User: The target is N-(5'-phosphoribosyl)anthranilate isomerase from Rhodobacterales, possibly just one domain of it.

Target sequence: MAQTFDCPAVRNGGLFRTSLKDVETAVGMARFKAELRRRKYRALENNGHIIVFCNTLPVEILSSGPGKGSPPASGD

Starting minibinder sequence: SPYPYTTTYEPDENGRLRVVSERAPANPDEPLRYSIEFESSKGDRYRQRVEASLRQVKEAARQLIAAGWPRVVARGRPLGAQ

Co-folded model of the target and the binder:
Amino acid sequence: MAQTFDCPAVRNGGLFRTSLKDVETAVGMARFKAELRRRKYRALENNGHIIVFCNTLPVEILSSGPGKGSPPASGD
Amino acid sequence: SPYPYTTTYEPDENGRLRVVSERAPANPDEPLRYSIEFESSKGDRYRQRVEASLRQVKEAARQLIAAGWPRVVARGRPLGAQ
Repeated sequence: MAQTFDCPAVRNGGLFRTSLKDVETAVGMARFKAELRRRKYRALENNGHIIVFCNTLPVEILSSGPGKGSPPASGD
Repeated sequence: SPYPYTTTYEPDENGRLRVVSERAPANPDEPLRYSIEFESSKGDRYRQRVEASLRQVKEAARQLIAAGWPRVVARGRPLGAQ
């Protein structure tokens, strides 16, 4: 798990991009979501791609379409 | 205009980041207060407010575009502006 988030984006609070497939292969979705909750990171999924916001800043929802792309971990 | 620095990003024909329009600060490393809005192909719209340089914002937009987000709009203003 720590190796997954051992990257420049985590160090500078940027965006880290991965995929559903890579997450399932590496640690599984449950452990990935638990780590996001522990770090209080938001994440969004789009067509099998995942963007992790490596900071604790809110990601505001402005509007939702039919297929909602909620973050996997809704940190406070 | 309340946002003197606005940049719009979309994918090009190869799915890479393209700057559609840009009103950039003279120094791309100057930290600004940015409101970054991004929209999914399904119509979900999100915003994150950050203090970042244009260079950092462009890198964030590049990651979003690579993840299939077809439109990113970054609206910036100087730190400390009312």

Reply: All structures and effects on binding here are computed estimates, untested by experiment.

User: Following Q63→F in the binder's helix, how does binding compare with the starting design?

Reply: It is predicted to be far worse. Q63 rests against target L15 and hydrogen-bonds to target R17. Phenylalanine keeps the L15 contact but has no polar group to offer the arginine, which probably explains the drop. Q63 stays.

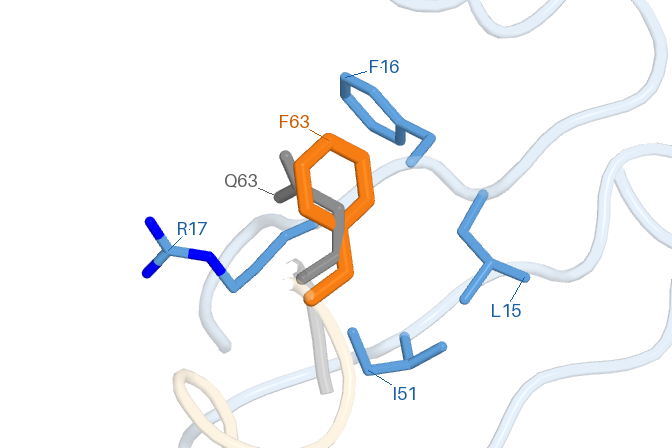
Q63→F near target L15 and R17, with the old side chain gray, the new one orange and target residues blue. Only one of the repeated predictions is pictured each time, with dashes for its possible hydrogen bonds; a bond that most other predictions lack is treated as absent in the text.

User: After E51→P/A60→S, does the binder hold the target more or less avidly?

Reply: More avidly, the predictions suggest. On the binder's fourth strand, E51 has no steady target contact, while proline just grazes target L57. In the helix, serine lies against target L15 as alanine does. These small differences neither explain the gain nor show which mutation supplies it. Both are carried forward into the best design so far.

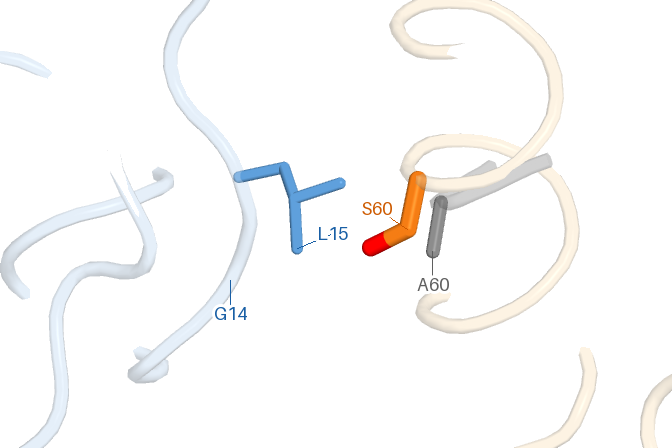
A60→S beside target G14 and L15.

User: Will Q63→N let the binder engage the target more strongly?

Reply: No, it is expected to bind less strongly. Asparagine still touches target L15 and R17, but the hydrogen bond to R17 disappears. It carries glutamine's amide on a side chain one carbon shorter, so reach seems to matter as well as polarity. The mutation is dropped.

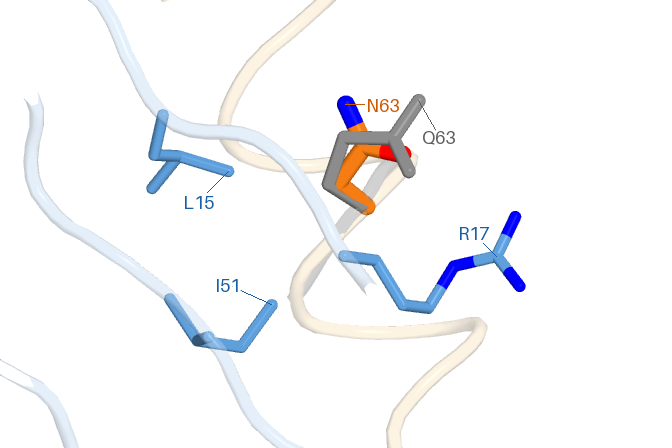
Q63→N with target L15, R17 and I51.

User: What does S60→P do to binding?

Reply: Decline, and the predicted drop is large. Proline still meets target L15, but binder Q63 loses its packing against target R17. Proline lacks the backbone NH that helices use for hydrogen bonding, so it may distort this helix and shift Q63, about a turn away. S60 remains.

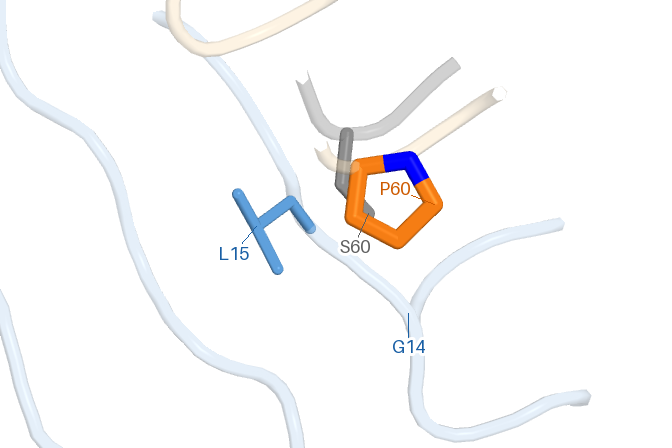
S60→P next to target G14 and L15.

User: Is Q56→N likely to harm binding?

Reply: No, it is predicted to be neutral. Both glutamine and asparagine at this helix position only brush target N12, so shortening the side chain appears to sacrifice little. The best design so far keeps Q56.

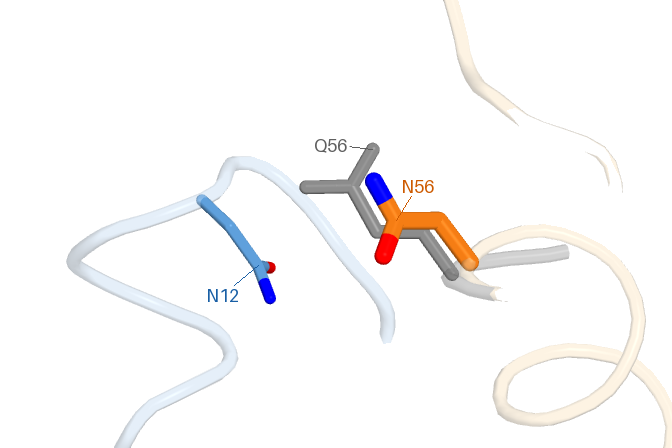
Q56→N near target N12.

User: With E37→R, how does the binder compare with the best design so far?

Reply: Its predicted binding is comparable. On the binder's third strand, either residue leans on target L62. Leucine is uncharged, and both side chains offer it a stretch of hydrocarbon, which may be why reversing the charge matters so little. E37 is retained.

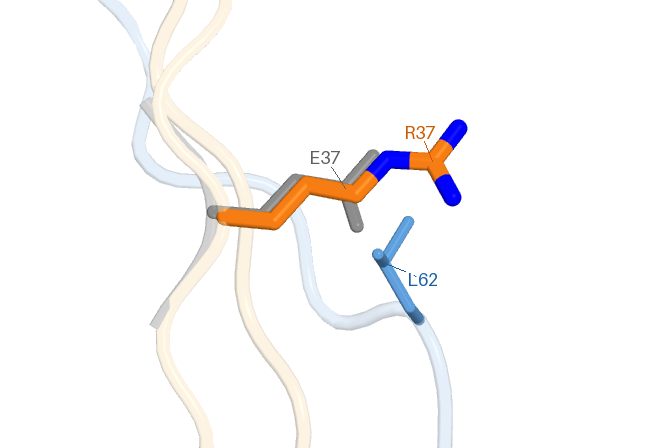
E37→R alongside target L62.

User: Does Q63→W make binding more or less avid?

Reply: Much less avid, according to the predictions. Tryptophan touches target L15 and R17 and adds F16, but the hydrogen bond to R17 is gone, and binder A66 also loses contact with that arginine. Extra hydrophobic surface apparently cannot replace glutamine's well-placed amide, so Q63 stays.

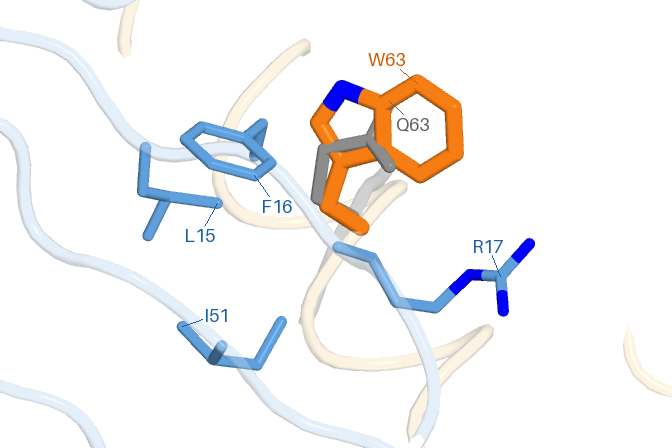
Q63→W among target L15, F16, R17 and I51.

User: Will F38→Y/Q48→I give the binder a stronger grip?

Reply: No, the modeled grip is far weaker. On the third strand, tyrosine keeps phenylalanine's contacts with target L44 and F53, though it brings a hydroxyl to a nonpolar patch. On the fourth, Q48 touches target L57 and hydrogen-bonds to its backbone and to target N55. Isoleucine trades all this for packing against target F53 and V59, while binder W69 gains contact with target I51. Either mutation could be responsible, and neither is kept.

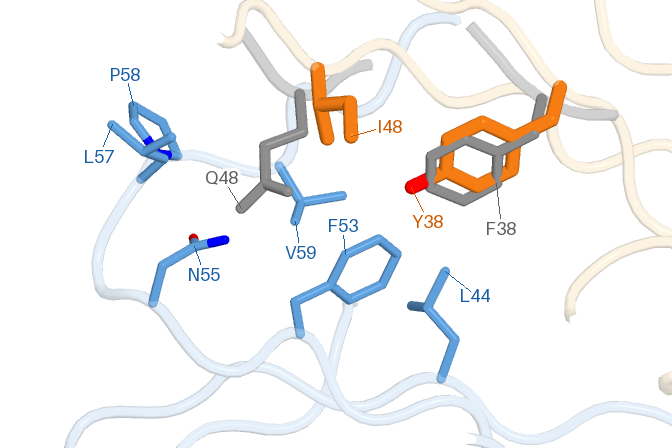
Q48→I and F38→Y with target L44, F53, N55, L57 and V59.

User: What verdict describes the effect of Q48→M/R49→K on binding?

Reply: Decline, as predicted from the modeled complex. Methionine gives up glutamine's hydrogen bonds and touches only target F53. Next along the strand, R49 forms a salt bridge with target E60, whereas lysine, despite its positive charge, merely skims target L57. Losing the bridge is a plausible cost, but the two effects cannot be separated. Both mutations are discarded.

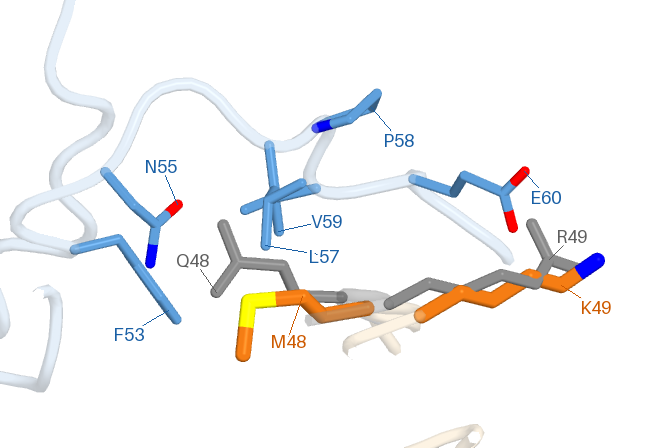
Q48→M and R49→K near target F53, N55, L57 and E60.

User: Is R49→I/A67→Q likely to be harmful?

Reply: Yes, it is predicted to be very harmful. Isoleucine cannot form the salt bridge with target E60 and hardly reaches target L57. In the helix, A67 nestles against target R17, H49 and I51, and its backbone hydrogen-bonds to target N46. Glutamine keeps H49 and I51 and bonds to the backbone of target I50, but loses R17 and N46. Binder W69 also parts from N46. Crowding at the helix end may compound the lost bridge, and the pair is set aside.

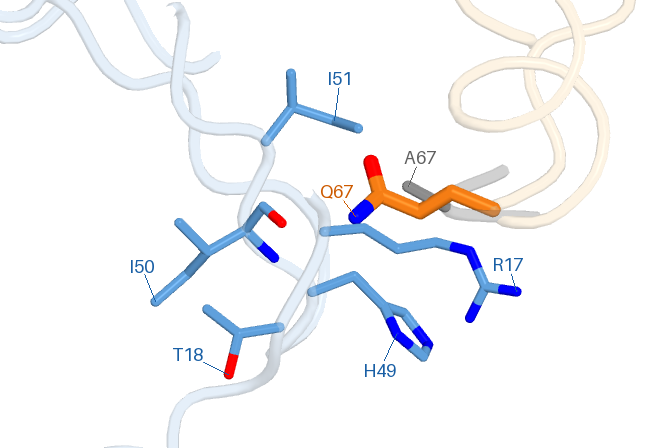
A67→Q with target R17, H49, I50 and I51.

User: Following Q48→H, how does binding compare with the best design so far?

Reply: It is predicted to be better. Like glutamine, histidine touches target L57 and hydrogen-bonds to target N55. Its bond to the target backbone moves from L57 to P58, and it adds packing against target F53 and V59. Binder W69 also picks up target I51. A compact polar ring may suit this partly polar, partly greasy spot better than glutamine does, though that need not make each contact essential. H48 is carried forward.

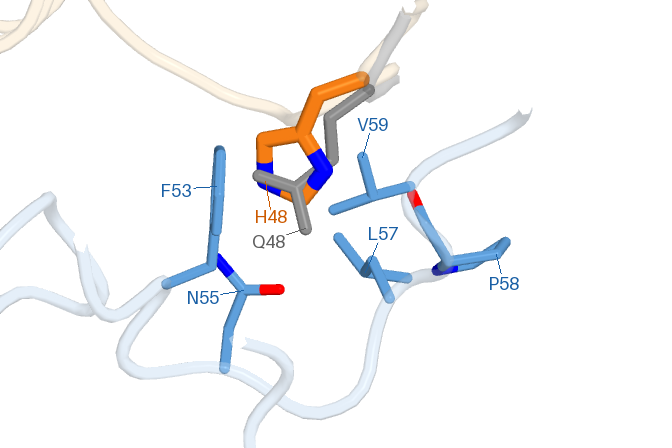
Q48→H among target F53, N55, L57, P58 and V59.

User: After S41→L/L64→K, is binding more or less avid?

Reply: Far less avid, the predictions indicate. Loop residue S41 lightly touches target N46 and N47, while leucine there finds no steady partner. In the helix, L64 lies against target L15 and I51, and lysine keeps only L15. Binder G43 gains a backbone hydrogen bond to target S63, but binder H48 loses both its hydrogen bonds and its L57 contact. Placing a charge on a hydrophobic patch is the likelier cause, although it is not tried alone. Neither mutation is kept.

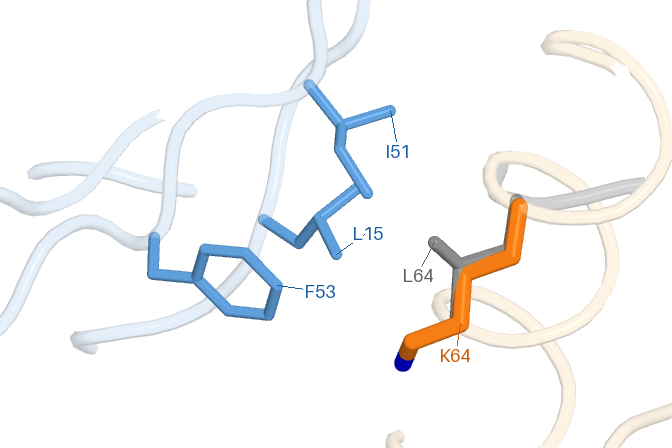
L64→K facing target L15, I51 and F53.

User: Will W69→F let the binder engage the target more strongly?

Reply: Yes, it is expected to bind more strongly. In the loop after the binder's helix, tryptophan touches target L44, N46 and I51, and phenylalanine keeps only the first two. The contacts therefore do not explain the gain, though the smaller ring may sit more comfortably while still covering L44. F69 joins the best design so far.

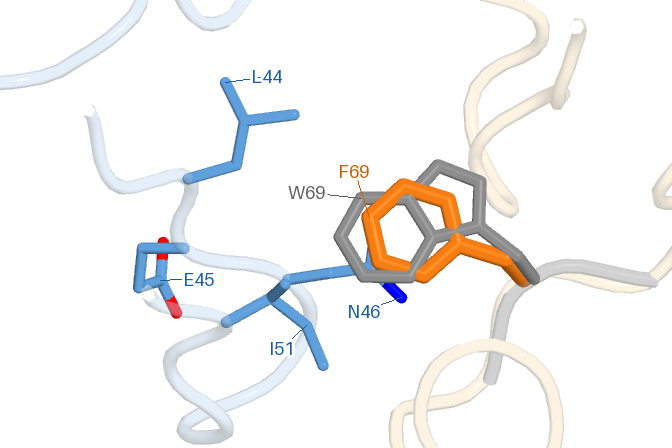
W69→F beside target L44, N46 and I51.

User: What is the consequence of Q63→R/F69→A?

Reply: Decline, predicted to be steep. Arginine touches target L15 and hydrogen-bonds to its backbone, but loses target R17, whose like charge may repel it. Alanine loses the ring's contacts with target L44 and N46. The backbone hydrogen bond from binder G68 to N46 also goes, while the backbone of binder S41 gains one to that residue. Both mutations plausibly contribute, and both are dropped.

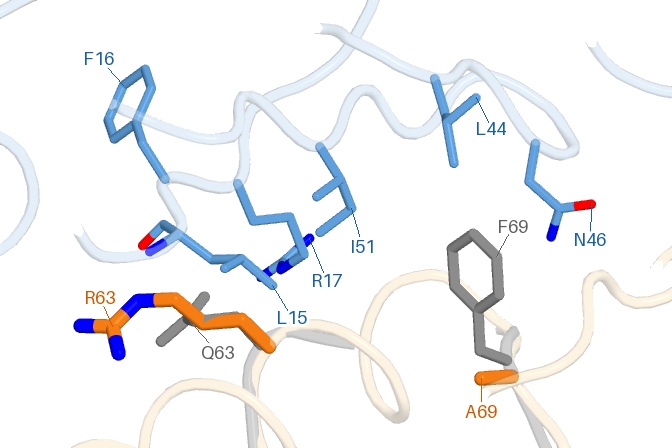
Q63→R and F69→A with target L15, R17, L44 and N46.

User: Is H48→S likely to hurt binding?

Reply: No, the predicted effect is neutral. Serine gives up histidine's hydrogen bonds and packing, and only grazes target F53 and P58. Binder S41 also loses a hydrogen bond to target N46. The contacts do not explain why binding holds up, but the result suggests that those made by histidine are dispensable. With no gain, H48 stays.

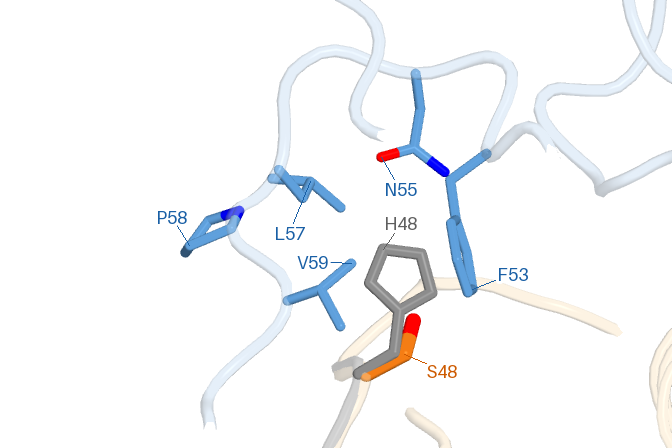
H48→S near target F53, N55 and P58.

User: With H48→Y/F69→T, how does the binder compare with the best design so far?

Reply: Its predicted binding is far worse. Tyrosine keeps target F53 and V59 and reaches target L15, but loses target L57 and both hydrogen bonds. Threonine leaves target L44 and scarcely touches target N46. As with alanine at this position, binder G68 loses its backbone bond to N46 and binder S41 gains one. That recurring pattern points toward the missing ring at 69, though tyrosine's bulk may also cost something. Neither mutation is kept.

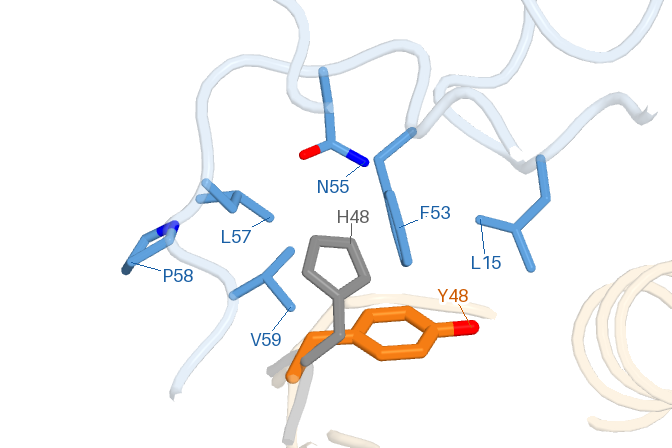
H48→Y with target L15, F53, N55, L57 and V59.

User: Which design is best overall?

Reply: The one carrying Q48→H/E51→P/A60→S/W69→F. It is predicted to bind far better than the starting design, and its interface is modeled with confidence.

Final sequence: SPYPYTTTYEPDENGRLRVVSERAPANPDEPLRYSIEFESSKGDRYRHRVPASLRQVKESARQLIAAGFPRVVARGRPLGAQ

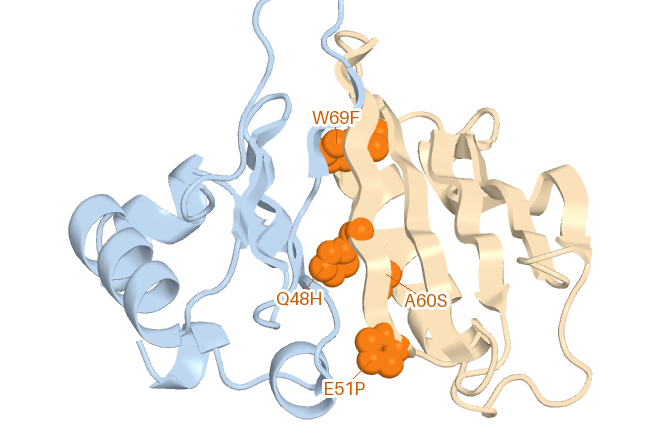
The final complex, with the target pale blue, the binder pale orange and side chains that differ from the start as orange spheres.

User: What does this target want from a binder?

Reply: The predictions favor a strand paired along the target's own, backed by a helix and loop that cover its hydrophobic residues. Binder R45 and R47 make backbone hydrogen bonds with target E60, L62 and S63, and binder R47 and R49 form salt bridges with that glutamate. Binder F38 and Y46 cover target L44, along with F53, V59 and I61. Of these positions, only 38 and 49 are varied, always alongside another mutation, so their importance rests mainly on the modeled contacts.

The clearest preference is glutamine at binder position 63, hydrogen-bonded to target R17. Shorter or aromatic replacements fare worse. At binder 69, phenylalanine against target L44 and N46 beats tryptophan, and both designs with a small residue there do poorly. At binder 48, histidine beats glutamine and serine does about as well, while larger or nonpolar residues appear only in pairs that weaken predicted binding.

With less certainty, the predictions favor a hydrophobic residue at binder 64 against target L15 and I51, a small one at 67, and P51 together with S60. Binder positions 37 and 56 tolerate the changes tried. The main things to avoid appear to be proline at 60, a charge at 64, and any mutation that gives up the hydrogen bond to target R17 or the R49 salt bridge with target E60.